# Tuning a minibinder against FAD synthetase

We start with a 64-residue minibinder that lays two helices and the loop between them against FAD synthetase from Cuniculiplasma.

Here is the target: MTKVMATGVFDILHLGHINYLNQSKALGQDLVVVVATDLNAQKSGKKLVFSESARREMVSNLKMVDEAIVGNHGDIFKTVELLKPDIITLGFDQKFDEKQIEEECAKRNIKVRVVRCKKFDSTDPVGTRMIKRKIVEMEGIRA

And here is the starting design: SRFGYTEAELRSAFKFAKAHLENFAPIDDYSEAALRETFLEQAAALRITAEPGMFEDFLEFLKQ

In silico complex, binder last:
């Protein structure tokens, strides 16, 4: 049974998230999604709409998701050690280097394949920033 | 080597910490305190113990 690990913040869900998770599920039989902690997501001063527990719960109810958990605050490799996935999927815009992740896992005697998913383009907003901007525009709010 | 680590090890840790930060926001959005805290956490995840001066090297790396 091939276990796939996907990661993200998953604040306001959108079709970009759905497409990423569908691509991830297509690579295996068991999709586990790791939702970023509030702490890690907020270090830039960004304001999240939903708490980590709400984000985890919403993701866990998506059809392609077999399990959702809140990740480790500062050590992604502890999460990888816990889940022991066969494949880690990265979103198209996640900044991690695929080979670097594979190498760091190999140092820990964890054999994983890292796959970067393809970008999903849509006329609908496919990012939290785009969604927020559209809401502001629709309400006639000036910055 | 610096701080007991090779240049390759330090550059690898700097790249990883930068990637982690950039996954959430552009580097310019972070306070120096948040950069330091994140650097310490991500370096530790790569089994690198931060030493005096290492964070300043990281800040220099981020300018590149």
């Amino acid at each position: 049974m091939t276990k796939v690990m996907a990661t993200g913040v998953f604040d306001i869900l959108h079709l970009g998230h759905i497409n990423y998770l569908n691509q991830s599920k297509a690579l295996g039989q068991d999709l586990v999604v790791v939702v970023a902690t509030d702490l890690n997501a907020q270090k830039s001063g960004k304001k999240l709409v939903f708490s980590e527990s709400a984000r985890r719960e919403m993701v866990s109810n998506l059809k392609m998701v077999d399990e959702a958990i809140v990740g480790n605050h500062g050590d992604i490799f502890k999460t990888v050690e816990l889940l022991k996935p066969d494949i880690i999927t990265l979103g198209f815009d996640q900044k991690f280097d695929e080979k670097q992740i594979e190498e760091e896992c190999a140092k820990r005697n964890i054999k994983v394949r890292v796959v970067r998913c393809k970008k999903f383009d849509s006329t609908d907003p496919v990012g939290t920033r785009m969604i927020k901007r559209k809401i502001v525009e629709m309400e006639g709010i000036r910055a | 080597s610096r701080f007991g680590y090779t240049e390759a090890e330090l550059r690898s840790a700097f790249k990883f910490a930068k990637a982690h930060l950039e996954n959430f926001a552009p580097i310019d959005d972070y306070s120096e305190a948040a950069l330091r805290e994140t650097f310490l956490e991500q370096a530790a995840a790569l089994r690198i113990t931060a030493e005096p001066g290492m964070f300043e090297d990281f800040l220099e790396f981020l300018k590149q």

The binder's first helix sets F16 against the target's F77 and F96, and F24 near its V9 and A36. The second helix reaches the target's K43, G74 and R108. Every structure and outcome we discuss is a model's prediction, not a laboratory measurement. Each mutant is compared with the parent sequence, the best design so far, and substitutions are always in the binder.

## 1. A19→Y, F24→M

With A19→Y and F24→M, the mutant is predicted to bind much more weakly. In the parent sequence, A19 rests on the target's K95 and F96, while F24 lies against its V9, A36, N40 and A41. Tyrosine may crowd the first site, or methionine may fill the second poorly, but the model cannot place this mutant reliably.

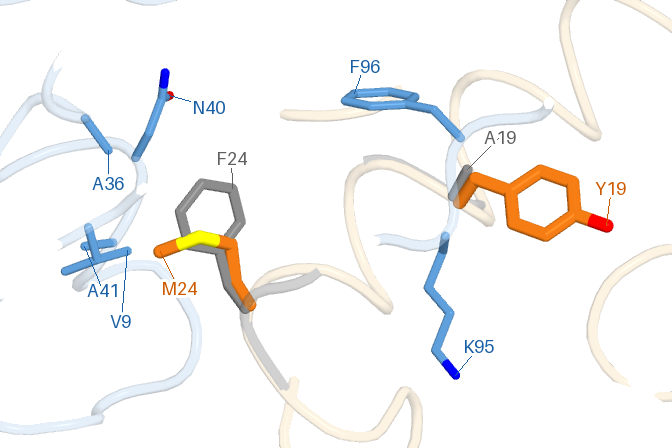
F24→M and A19→Y overlaid on the parent pose, with old side chains gray, new ones orange and target residues, including V9 and F96, blue. The close-ups each come from a single predicted structure, whose polar contacts are dashed; the text goes by what most predictions agree on, which may be fewer bonds.

## 2. F16→Y, Y30→Q, L46→I

By the model, F16→Y, Y30→Q and L46→I make binding far less likely. No dependable pose emerges. F16 normally sits among the target's F77, F96, Q100 and I101, a largely hydrophobic setting where a hydroxyl could be costly to bury. The other substitutions also alter packing residues.

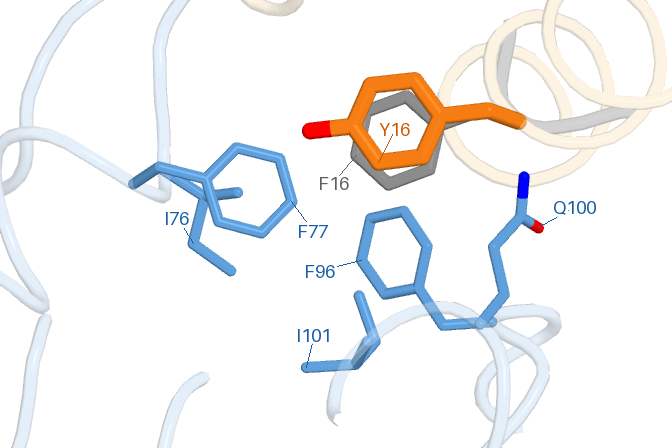
F16→Y overlaid on the parent pose, among target F77, F96 and I101.

## 3. Q42→R, R47→K

Next come Q42→R and R47→K, and predicted binding is much weaker. Q42, on the second helix, originally hydrogen-bonds to the backbone of target G74, a distance arginine may not match. Lysine keeps a positive charge at a position near target R108. The mutant's placement is uncertain.

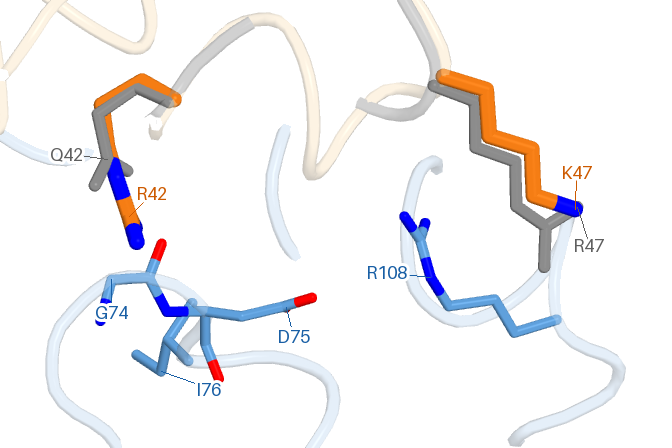
Q42→R and R47→K overlaid on the parent pose, near target G74 and R108.

## 4. A19→D, Y30→F, L46→A

Combining A19→D, Y30→F and L46→A leaves the design far less likely to bind, by the model. Lacking a trustworthy pose, we reason from the old contacts: aspartate would put charge beside target F96, and alanine would probably give up L46's packing against target F77 and E104.

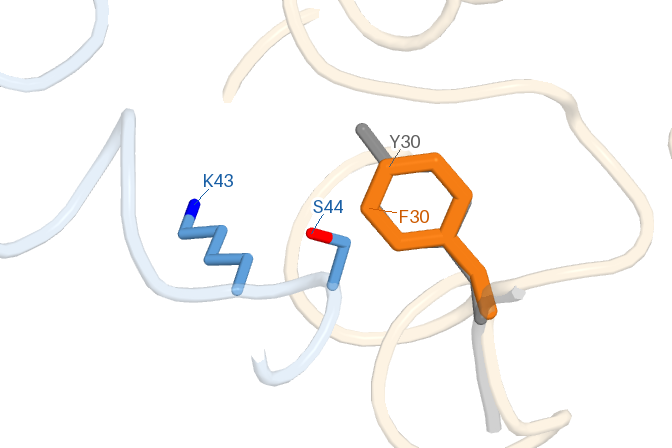
Y30→F overlaid on the parent pose, beside target K43 and S44.

## 5. F24→R, T38→Y

Much weaker binding is predicted for F24→R with T38→Y. T38 only grazes target K43, whereas F24 occupies a mostly nonpolar patch that arginine plausibly suits poorly. The new contacts remain unresolved.

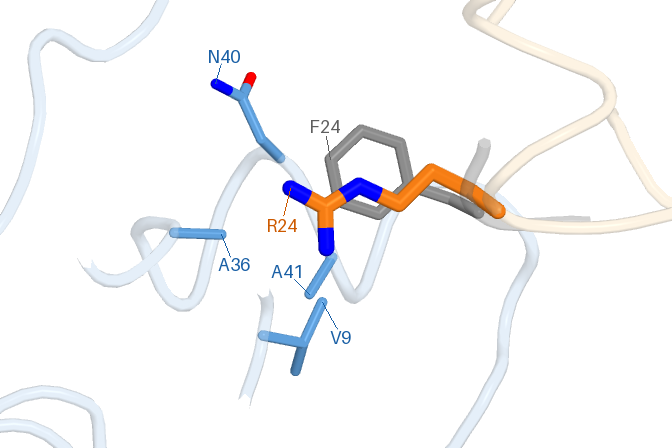
F24→R overlaid on the parent pose, facing target V9, A36 and A41.

## 6. S12→Y, A19→E

The model rates S12→Y plus A19→E as far less likely to bind. It finds no convincing arrangement. Tyrosine may forfeit serine's side-chain hydrogen bond to target Q100, and glutamate may be too large or polar beside target F96, despite the positive K95 next door.

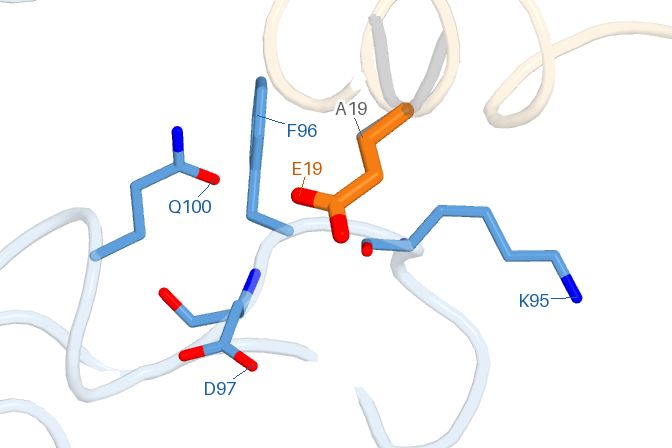
A19→E overlaid on the parent pose, near target K95, F96 and D97.

## 7. F16→M, E37→R

F16→M and E37→R greatly weaken predicted binding. E37 hardly reaches target K43, so suspicion falls on F16: flexible methionine may not replace a flat ring against the target's aromatics. Without a reliable pose, though, we cannot clear the charge reversal.

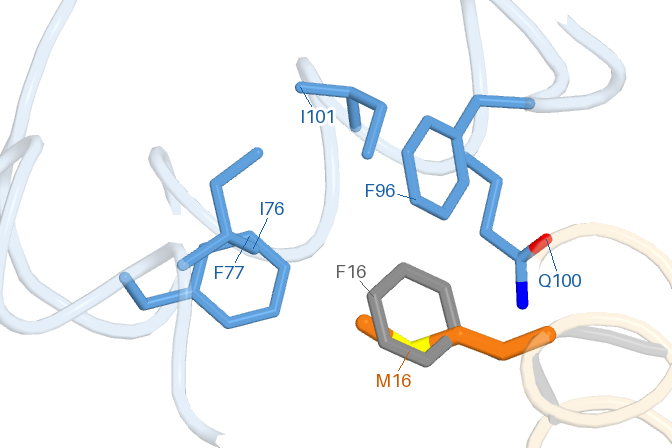
F16→M overlaid on the parent pose, against target F77 and F96.

## 8. F16→L, E22→I, A45→M

The mutant carrying F16→L, E22→I and A45→M is predicted to bind more weakly. L16 keeps target F96 but loses F77, Q100 and I101, and the binder's H20 also leaves F96. I22 still rests on target K95, while M45 adds packing against target F77. That gain apparently cannot offset the smaller side chain at position 16.

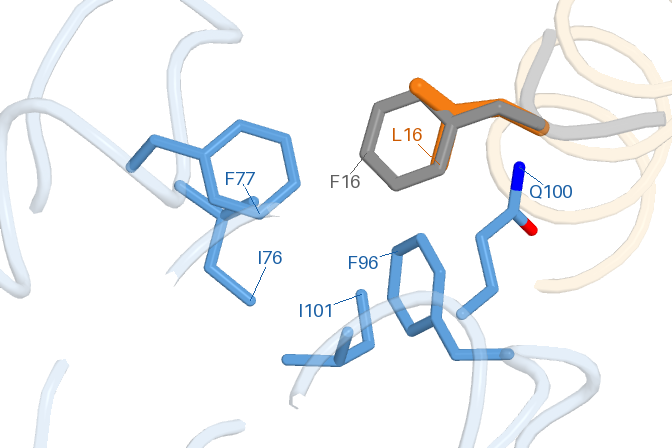
F16→L among target F77, F96, Q100 and I101.

## 9. A19→I, Y30→N, A45→S

Binding becomes far less likely, by the model, with A19→I, Y30→N and A45→S. The pose is doubtful. Branched isoleucine may crowd target K95 and F96, asparagine offers less surface to target K43 and S44, and serine adds polarity where alanine meets target D75.

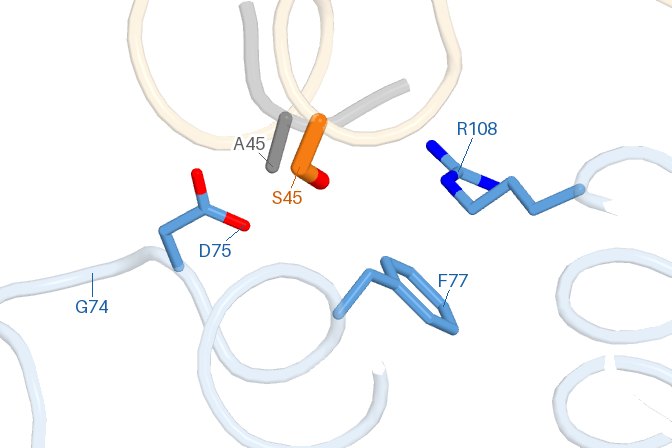
A45→S near target D75, F77 and R108.

## 10. Y30→F, E41→I

Now take Y30→F with E41→I: the prediction is much weaker binding. Isoleucine cannot form the salt bridge that E41 makes from the second helix to target K43. That may matter more than Y30's lost hydroxyl, although we have no firm pose to check.

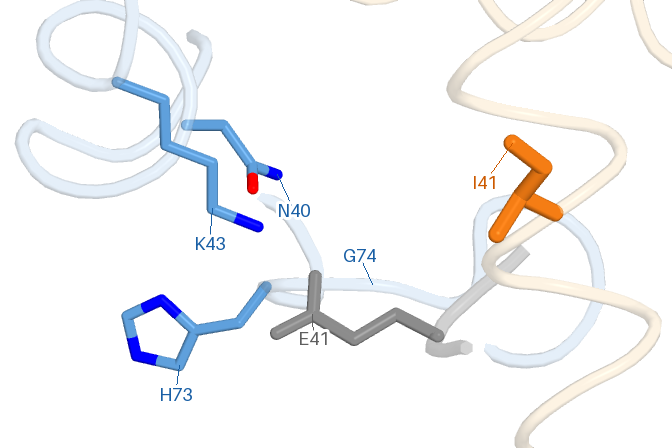
E41→I overlaid on the parent pose, beside target K43 and G74.

## 11. S12→D, A25→F, Y30→G

Together, S12→D, A25→F and Y30→G give a mutant the model finds far less likely to bind. Its orientation is unsettled. Glycine removes the ring lying on target K43 and S44 and may loosen the binder's loop, while phenylalanine adds bulk where A25 only brushes S44.

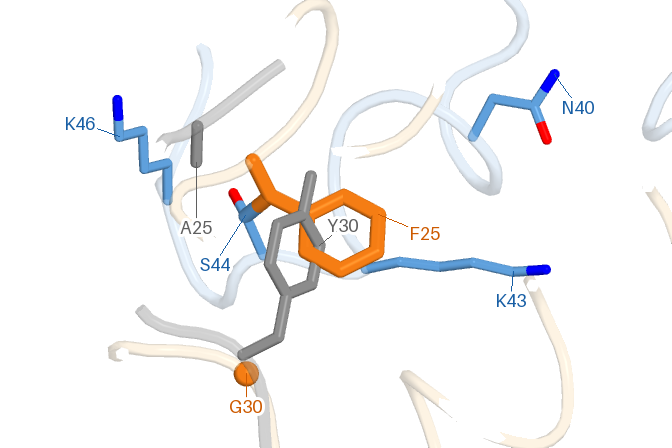
A25→F and Y30→G near target K43, S44 and K46.

## 12. L10→I, S12→R

With L10→I and S12→R, the mutant is predicted to bind much more tightly. Position 10 makes no lasting target contact either way. R12, on the first helix, keeps the backbone hydrogen bond to target Q100, loses serine's side-chain bond and approaches the like-charged target K107. The binder's N23 also stops touching target Q94.

These contacts do not explain the gain. Attraction to the target's nearby E103 and E104 is one possibility, but neither substitution is tested alone. Both enter the parent sequence.

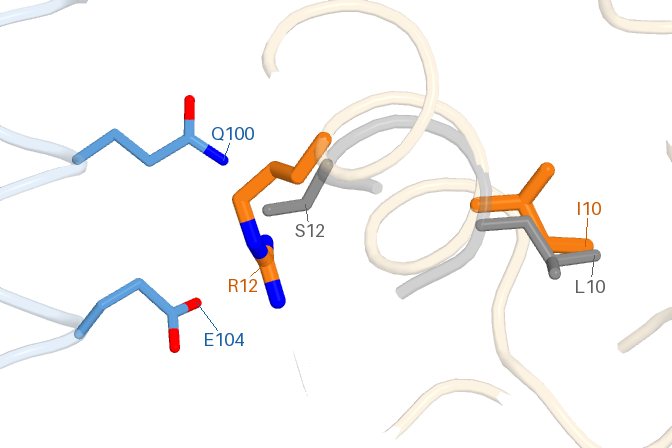
S12→R and L10→I, with target Q100 and E104.

## 13. F24→D, Y30→F

Against this new parent sequence, F24→D and Y30→F make predicted binding much weaker. F30 retains the packing on target K43 and S44. D24 gains hydrogen bonds to target S44 and a salt bridge with K46, but abandons V9, A36, N40 and A41. The polar bonds seem a poor exchange for burying a hydrophobic ring.

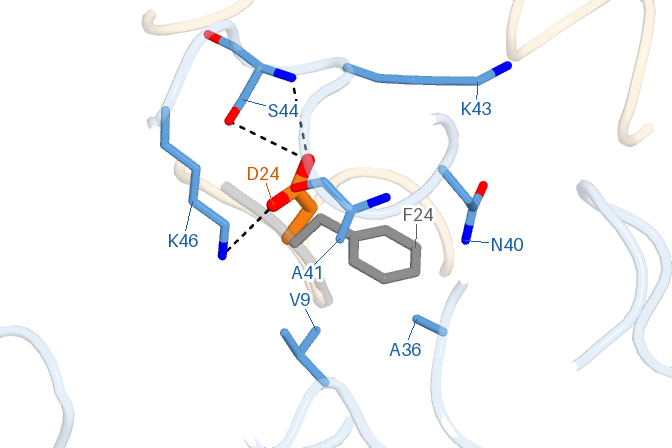
F24→D among target V9, A36, S44 and K46.

## 14. A19→Y, F24→V, A34→V

For A19→Y, F24→V and A34→V, the model judges binding far less likely. No clear pose results. A34 scarcely meets target K43, so the likelier causes are too much bulk at position 19 and too little reach at position 24.

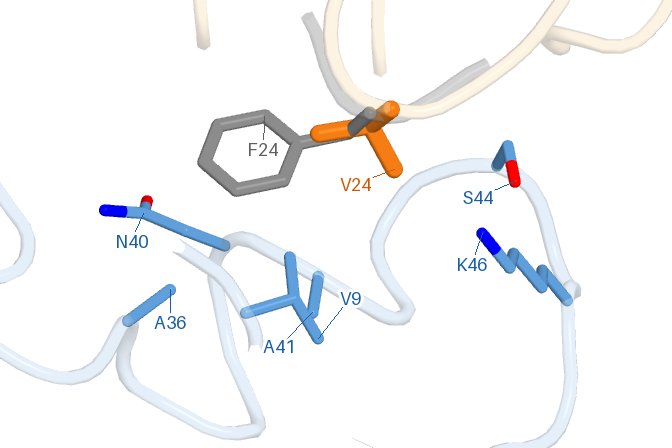
F24→V overlaid on the parent pose, facing target V9, A36 and A41.

## 15. G4→N, A8→E, H20→F

G4→N, A8→E and H20→F tighten predicted binding. Positions 4 and 8 have no persistent target contact before or after. Where H20 touches only target F96, F20 also reaches N40, K43 and I76. Elsewhere, the binder's K15 gains packing and a salt bridge with target D97, and its T38 settles against K43. The larger, more hydrophobic ring is a plausible contributor, though not isolated here. All three substitutions carry forward.

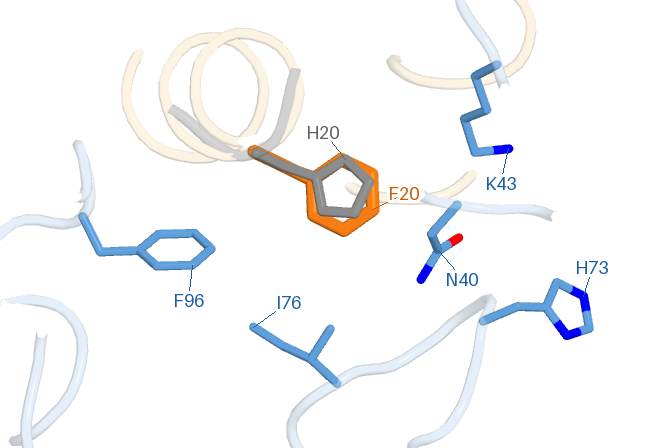
H20→F among target N40, K43, I76 and F96.

## 16. N23→G, F24→V

Pairing N23→G with F24→V yields much weaker predicted binding. G23 loses both packing and a hydrogen bond with target K95. V24 keeps the backbone hydrogen bond to target K46 but none of the ring's packing. The binder's K15 and F16 also lose target D97 and I76, respectively. New contacts from its A34 and E37 to target K43, including a salt bridge, apparently fail to compensate.

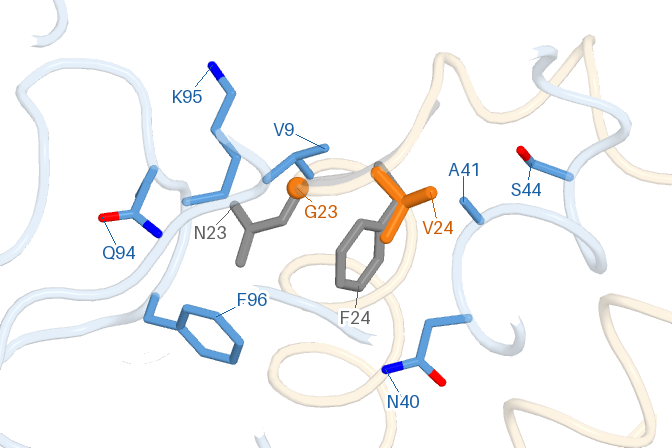
F24→V and N23→G near target V9, A41 and K95.

## What this target wants

The best design is mutant 15, which carries G4→N, A8→E, L10→I, S12→R and H20→F. It is predicted to bind much more tightly than the start, with a confidently modelled interface.

Here is its sequence: SRFNYTEEEIRRAFKFAKAFLENFAPIDDYSEAALRETFLEQAAALRITAEPGMFEDFLEFLKQ

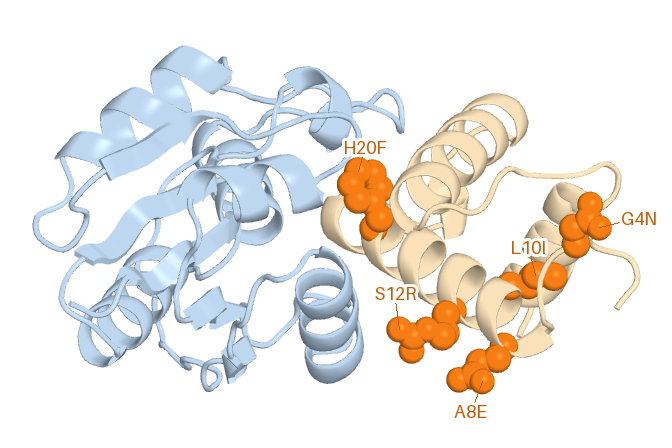
The final complex, with the target pale blue, the binder pale orange and substituted side chains as orange spheres.

The predictions favor three aromatic rings along the binder's first helix: F16 against the target's I76, F77, F96 and I101, F20 spanning its N40, K43, I76 and F96, and F24 over its V9, A36 and A41. Among them, position 19 seems to need something as small as alanine.

Around that core, they favor polar partners. In the final model, the binder's R12 forms salt bridges with target E103 and E104, its K15 with D97, and its E41 with K43. Its N23 and Q42 hydrogen-bond to the target backbone, while its Y30 covers K43 and S44.

The predictions argue against replacing F16 or F24, even with other hydrophobic residues, adding bulk or charge at position 19, or removing the polar bonds at positions 23, 41 and 42. Because every mutant combines substitutions, these preferences remain inferences. The pattern they favor is to keep the rings buried and match charges around the rim.